# A minibinder against the amino-terminal helix of PduM

The surface covered by this binder was mostly one helix, at the amino terminus of Listeria propanediol utilization protein PduM. It offered a hydrophobic stripe bordered by lysines and arginines, with a methionine and a tyrosine nearby.

Target sequence: MIEKLVKIIVQRLKLRAANKTSIAVSKMPRDPVAIFMESGTVRLTQVNKHFLERILSGNRAESLSIWFEKAAEYGVDIELELYDHGEPWLNYEILSQLDFPVFTSTGERLFYSSGRVICYGDSALIPSGSTLCKYKKQLITPLANEYLSKNNIAVRERQ

Starting minibinder, 86 residues: DPAYPAVFALLFRAVQAEWREDLGDDLSEASVSWYVSRVLDAAGANPDDEPYSKLLRLLDAAADGGEPDEDDDEDELERILDALPP

A model of the two together, with the target as the first chain:
């Protein structure tokens, strides 16, 4: 009996984990519970600079902060997809403060490294075909550069 | 009903163990916790006075290799399953 209950729970959690919903930021529902019950991942699309600034404002009474708190409560993974490539408006300072994966409008994932020097170990965490965003004075070791080039990881300076 | 925390812990561990066996990784604790709490909410809607104590006995019986073969136990399980979130 317990084995049957557990198997059914796990099966429903597998279906939810495989289900991904995309929502434009202009169409985010005020009450997201129905979406969070059915989807393990929600991708927010058409993300612009203003929306990111709202996320980073830290106002806990703000409806957007409450929305993200509920996503965390339900164990939902949030992804951010920009309305364009984020150039030049998405700089390192903004990107480095975000707690969610960020994608360009064409699906390219944007990464950053927080250290002053990007070492081989940092570069090895980045999947092939991604973009590593760095600030101007951030250094990359020769071994890290070799890895990034070999694995088709673009390096873009974003002030 | 004082059995809620014990039932939550047993069911949480069982679900995570089954997930690990099937997939080889861990589901987030938030996802497991949220879903298990919803199952227990459904069980708590039971007209019985002590729904979590009843569920705990069913869970303990299965762990001891007991035979949960009573019709009332099957009916309770089906009620909970029907009330589960999608």
């Amino acid at each position: 009996m317990i084995e049957k209950l557990v198997k059914i729970i796990v099966q429903r959690l597998k279906l939810r984990a495989a289900n991904k919903t995309s929502i434009a930021v202009s169409k985010m529902p005020r009450d997201p519970v129905a979406i969070f019950m059915e989807s393990g991942t929600v991708r927010l699309t058409q993300v612009n600079k203003h929306f990111l600034e709202r996320i980073l404002s830290g106002n806990r009474a703000e409806s957007l902060s409450i929305w993200f708190e509920k996503a965390a409560e339900y164990g939902v993974d949030i992804e951010l997809e920009l309305y364009d490539h984020g150039e030049p408006w998405l700089n390192y300072e903004i990107l480095s403060q975000l707690d969610f994966p960020v994608f360009t409008s064409t699906g390219e994932r944007l990464f950053y490294s927080s250290g002053r020097v990007i070492c081989y170990g940092d570069s090895a965490l980045i999947p092939s075909g991604s973009t590593l965003c760095k600030y101007k004075k951030q250094l990359i070791t020769p071994l890290a550069n070799e890895y990034l080039s070999k694995n088709n990881i673009a390096v873009r300076e974003r002030q | 009903d004082p059995a809620y925390p014990a039932v939550f812990a047993l069911l949480f561990r069982a679900v995570q163990a089954e997930w690990r066996e099937d997939l080889g990784d861990d589901l987030s604790e938030a996802s497991v916790s949220w879903y298990v709490s919803r199952v227990l909410d459904a069980a708590g809607a039971n007209p019985d006075d002590e729904p979590y104590s009843k569920l705990l006995r069913l869970l303990d019986a299965a762990a001891d290799g007991g035979e949960p073969d009573e019709d009332d136990d099957e009916d309770e399980l089906e009620r909970i399953l029907d009330a589960l979130p999608p």

All structures and binding effects here are model predictions, not experimental findings. Each variant was built on, and compared with, the best design so far, called the baseline.

## Along the target helix

We began with E18D+L27V+W34F. Binder Glu18 had rested on target Val6 and Val10, Leu27 on Leu13, and Trp34 on Arg16, Met37 and Tyr74. Predicted binding was far weaker, and no reliable complex emerged. All three side chains shrank, so lost surface was a plausible cause.

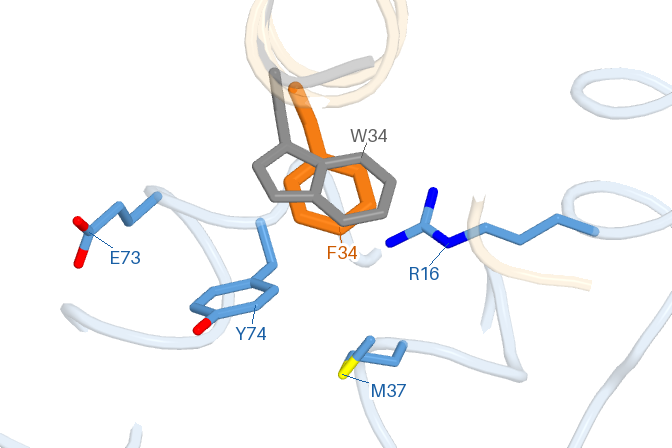
W34F is shown near Arg16, Met37 and Tyr74, with the old side chain gray, the new one orange and target residues blue. These views use one predicted model apiece and draw its polar contacts as dashes; some don't hold up in repeat predictions, and the text doesn't count them.

E18W+R38I+L84W changed Glu18 again, along with Arg38, which grazed target Met37, and Leu84, which touched target Arg12 and hydrogen-bonded to it through the backbone. The calculation strongly disfavored it. Its placement was uncertain, and two new tryptophans may have been hard to accommodate.

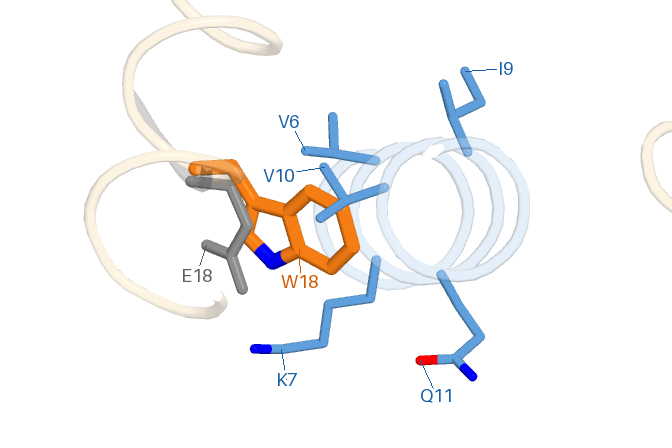
E18W is overlaid on the earlier pose, near target Val6, Lys7 and Val10.

L77M replaced a helix 4 leucine lying against target Met1 and Leu5. Predicted binding was stronger, and this became the baseline. Met77 kept both partners. Elsewhere, binder Trp34 gained a hydrogen bond to the target's Tyr74 backbone, Arg38 settled against Met37, and Glu74 formed a salt bridge with Lys4. The flexible methionine perhaps allowed a small adjustment in seating.

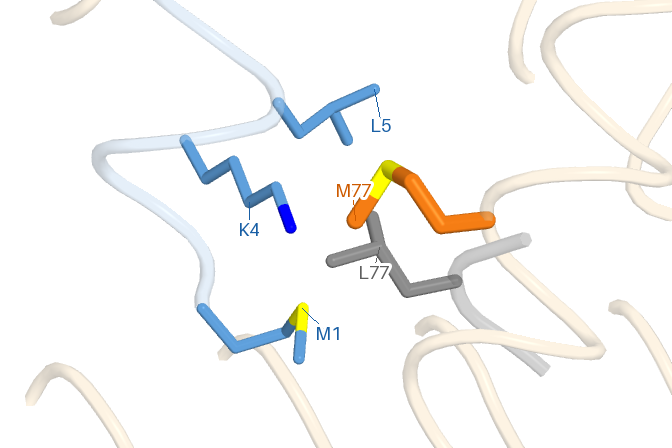
L77M is shown beside target Met1, Lys4 and Leu5.

## The face of binder helix 2

W34M+Y35M+D73T altered Trp34, with its new hydrogen bond, Tyr35, which covered target Ile9, Arg12 and Leu13, and Asp73, which touched target Met1. This was heavily disfavored by the calculation. The replacements kept the same neighbors, and binder Ser31 gained a hydrogen bond to Arg16, but the bond to the target's Tyr74 backbone vanished. Methionine lacks an indole NH donor, and may also have filled these sites less well than rigid rings.

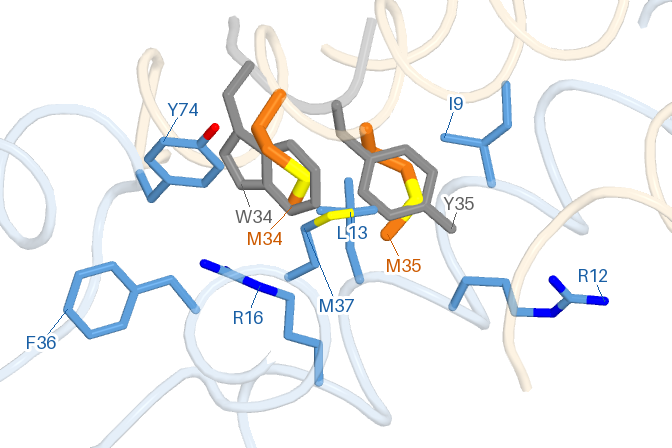
W34M and Y35M are shown with target Ile9, Leu13, Arg16, Met37 and Tyr74.

V39Y changed a valine that had contacted target Ile9. Predicted binding fell sharply, and the model could not place the binder dependably. Tyrosine was probably too large for this spot.

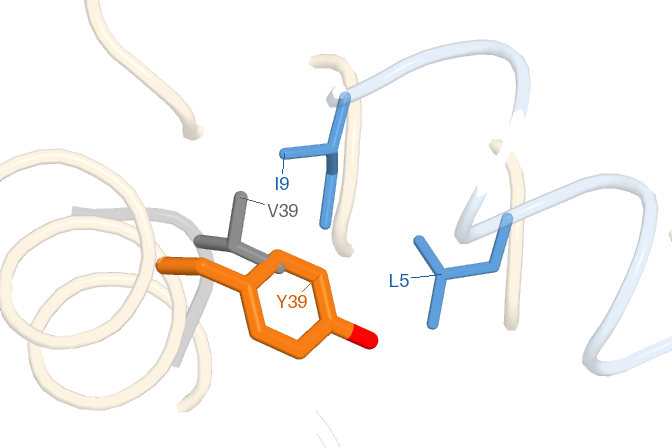
V39Y is shown near target Leu5 and Ile9.

In S31L+W34Y+A62F, Trp34 changed together with Ser31, hydrogen-bonded to the target's Gly75 backbone, and Ala62, which touched target Ile2. Predicted binding was much weaker. Leu31 reached Leu13, Arg16 and Met37, Phe62 met Ile2 and Glu3, and binder Ser28 bonded to the Glu73 backbone. However, Tyr34 retained only Met37, the original hydrogen bonds from positions 31 and 34 disappeared, and binder Leu11 and Arg38 lost contact. The new interactions apparently could not compensate.

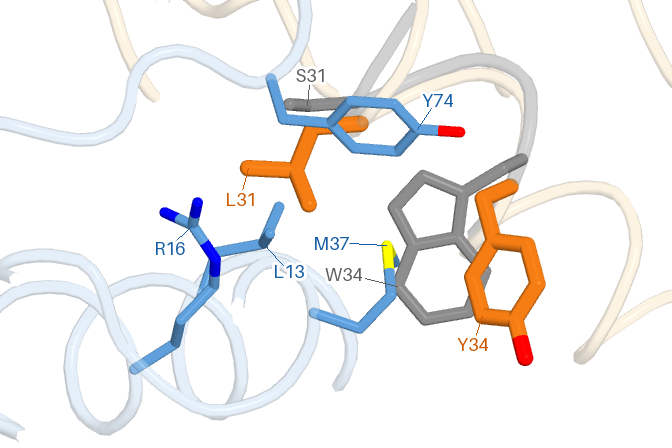
S31L and W34Y are shown near target Leu13, Arg16, Met37 and Tyr74, with the old binder overlaid on the new pose.

## The charged borders

L27V+D73L+E74K involved Leu27 on target Leu13, Asp73 beside Met1, and Glu74, paired with Lys4. The calculation strongly disfavored the combination and gave no trustworthy arrangement. A lysine facing target Lys4 could have been repelled, though the other mutations may have contributed.

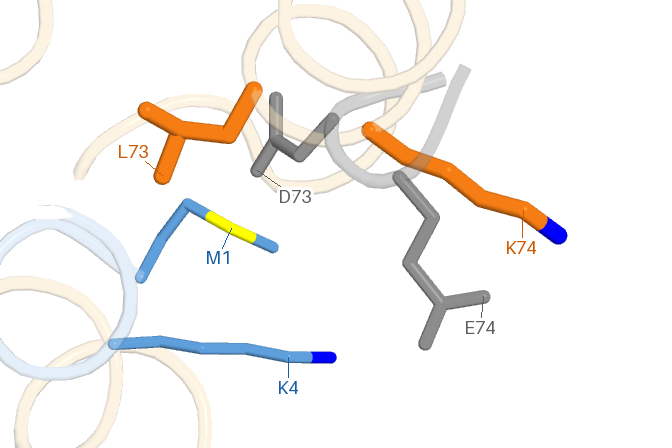
E74K and D73L are overlaid on the earlier pose, near target Met1 and Lys4.

D22E lengthened an aspartate that lay against target Lys14 and formed a salt bridge with it. Predicted binding was far weaker, with no dependable pose. The charge was unchanged, so reach may have mattered, but the contacts did not explain so large an effect.

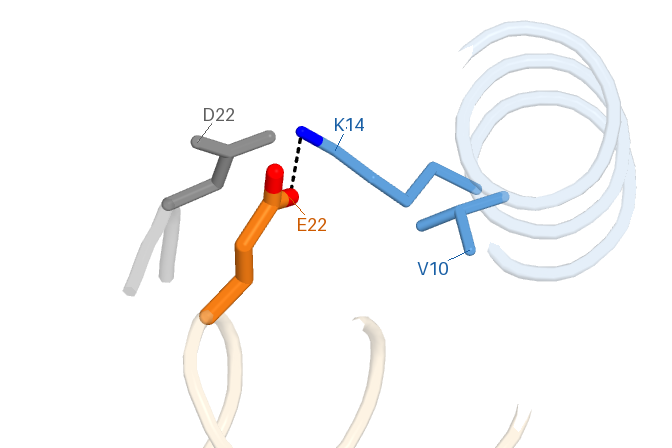
D22E is shown beside target Val10 and Lys14.

P85E replaced a proline near the binder's tail that touched target Met37. It was disfavored by a wide margin in the calculation. Glu85 made a salt bridge with target Arg12, but left Met37, while binder Leu11 lost Ile9 and Arg38 lost Met37. Proline's rigidity may have helped hold the surrounding packing in place.

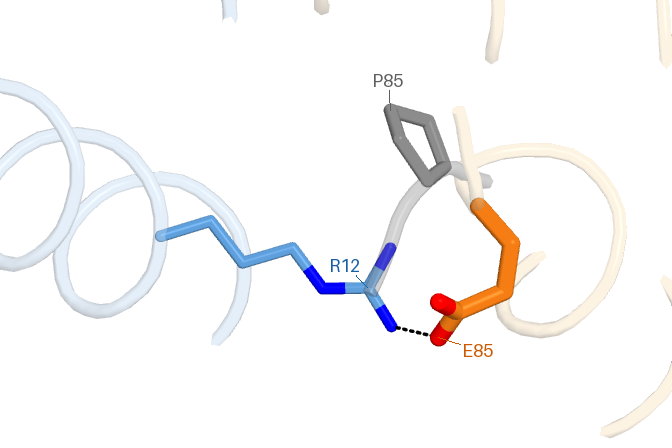
P85E is shown with target Arg12, the old binder overlaid on the new pose.

## Around the hydrophobic stripe

Y35F removed just the hydroxyl from the ring covering target Ile9, Arg12 and Leu13. Predicted binding dropped steeply, and the docking became uncertain. That pointed to a role for the hydroxyl, although it had shown no hydrogen bond to the target that would explain this.

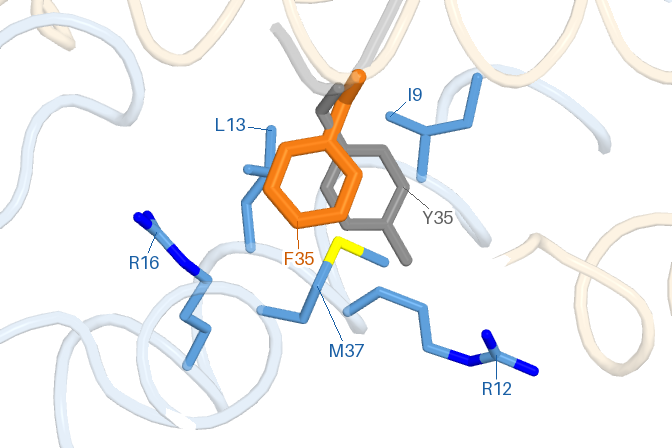
Y35F is shown among target Ile9, Arg12 and Leu13.

L81F changed a leucine that touched target Ile8 and Arg12, its backbone hydrogen-bonded to the latter. The calculation strongly disfavored it and settled on no convincing complex. A flat, bulky ring may have pushed helix 4 out of position.

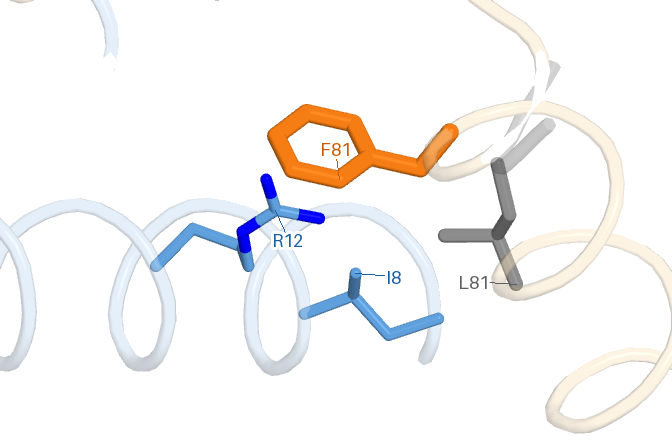
L81F is shown beside target Ile8 and Arg12.

A30Y+Y35L+L84Q combined another change at Tyr35 with two at the margins: Ala30 had skimmed target Ala72 through Gly75, and Leu84 now only brushed Arg12. Predicted binding was much weaker, without a reliable pose. Given Y35F, losing the tyrosine might alone have been enough.

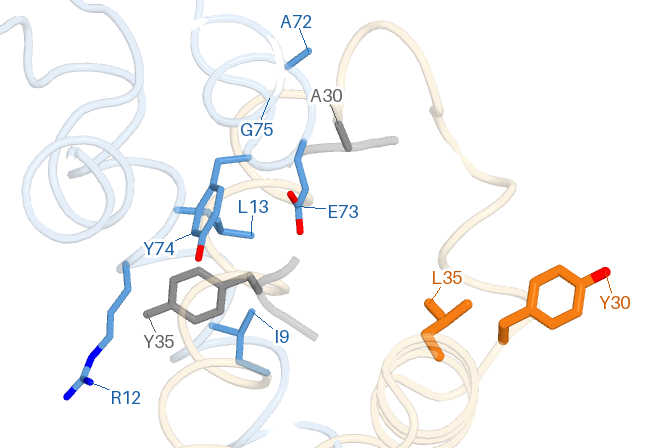
Y35L and A30Y are overlaid on the earlier pose, near target Ile9, Leu13, Glu73 and Tyr74.

V15A+L27N+W34F altered the binder's contacts with target Ile9, Leu13 and the patch around Tyr74, respectively. This was heavily disfavored by the calculation, leaving the binder's position unresolved. Each mutation removed nonpolar surface, a likely shared cost.

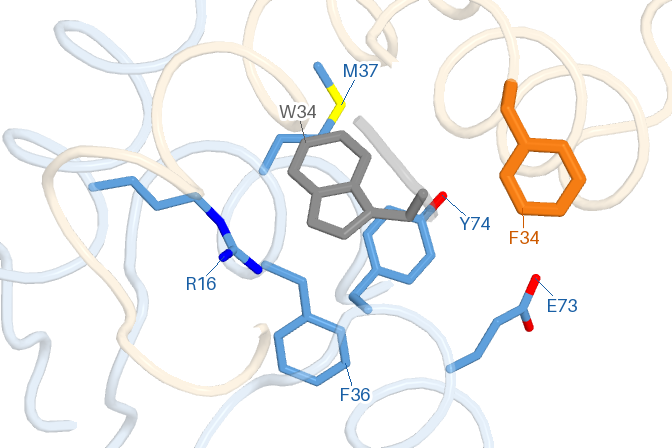
W34F is overlaid on the earlier pose, near target Arg16, Met37 and Tyr74.

L11Y+A14G+S28D changed Leu11 on target Ile9, Ala14 on Val6, and Ser28, which lightly touched Gly75. Predicted binding was far weaker, and no credible complex formed. Tyrosine may have crowded the stripe, or glycine loosened helix 1.

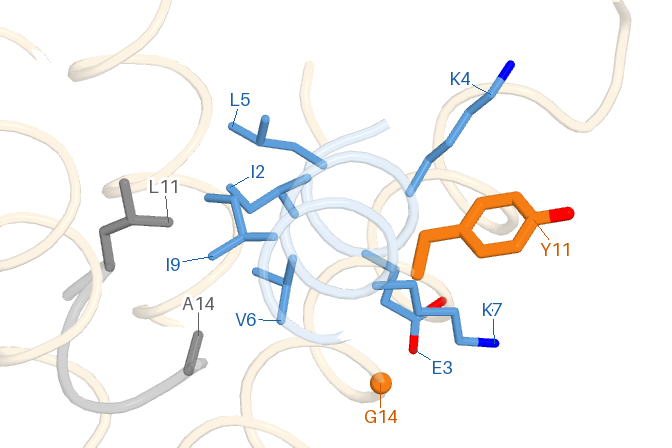
L11Y and A14G are overlaid on the earlier pose, near target Leu5, Val6 and Ile9.

## Binder helices 4 and 1

D72L+E74T+M77L changed Asp72, which had no steady target contact, Glu74, bridged to target Lys4, and Met77, on target Met1 and Leu5. Predicted binding was far stronger, and this became the baseline.

Leu72 hydrogen-bonded to Lys4 through its backbone, Thr74 only grazed Lys4 and Ile8, and the restored Leu77 lay against Lys4, Leu5 and Ile8. Binder Leu11 gained Leu5, Arg38 traded Met37 for a salt bridge with Glu73, and the Glu78 backbone bonded to Arg12, while Asp73 left Met1. Removing two carboxylates from this very acidic stretch may have let helix 4 seat differently. The salt bridge from Glu74 was evidently dispensable here.

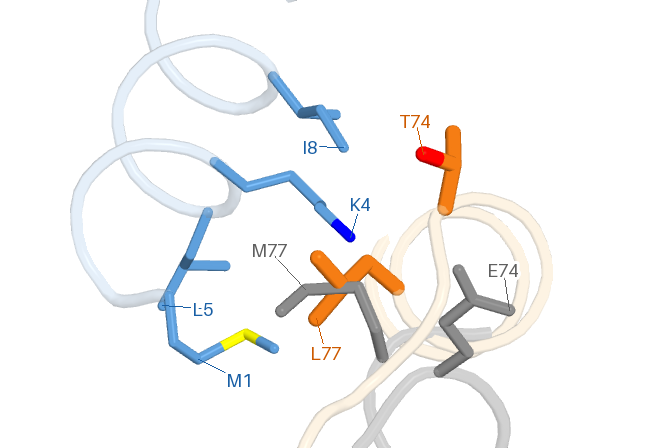
M77L and E74T are shown with target Met1, Lys4, Leu5 and Ile8.

L11I+V15I+D82E changed Leu11 on target Leu5 and Ile9, Val15 on Ile9, and Asp82, salt-bridged to Arg12. The calculation strongly disfavored it and could not position the binder with confidence. The chemistry was conserved, suggesting sensitivity to shape or length at one or more sites.

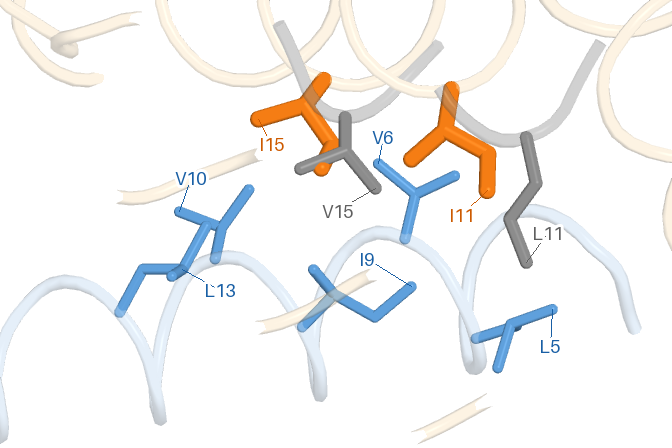
V15I and L11I are shown near target Leu5, Val6 and Ile9.

## The whole interface

The best design came from D72L+E74T+M77L: DPAYPAVFALLFRAVQAEWREDLGDDLSEASVSWYVSRVLDAAGANPDDEPYSKLLRLLDAAADGGEPDEDLDTDELERILDALPP

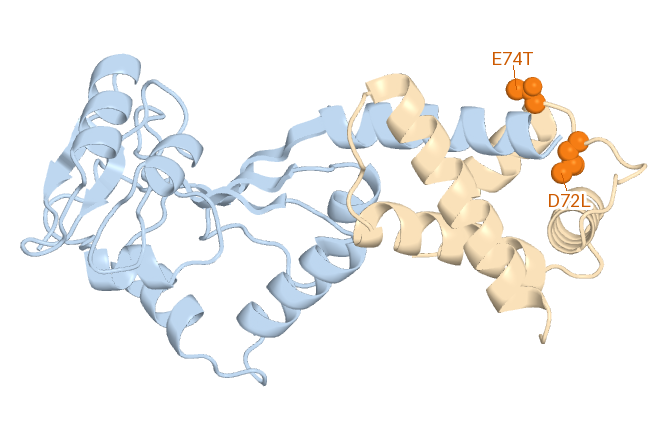
The final complex is shown with the target pale blue, the binder pale orange and side chains that differ from the start as orange spheres.

With position 77 back to leucine, only D72L+E74T separated it from the start, and neither was tested alone. Its predicted binding was far stronger than the starting design's, with a confidently modelled interface.

What, then, did the predictions favor for this target? They favored closely fitted aliphatic side chains along its Leu5, Val6, Ile8, Ile9 and Leu13, supplied by binder Leu11, Ala14, Val15, Leu27, Leu77 and Leu81. They favored tyrosine at 35, over Ile9 and Leu13, and tryptophan at 34, against Arg16, Met37 and Tyr74, although position 34 was never changed alone. Binder Trp19 covered Leu13 and Lys14 but was never varied.

At the borders, the preferred design set binder Glu18 against target Lys7, Asp22 against Lys14, Glu78 and Asp82 against Arg12, and Arg38 against Glu73, with uncharged residues at 72 and 74. The predictions argued against aromatic bulk at 39 or 81, a longer acid at 22, removing the Tyr35 hydroxyl, and trading Pro85 for a salt bridge.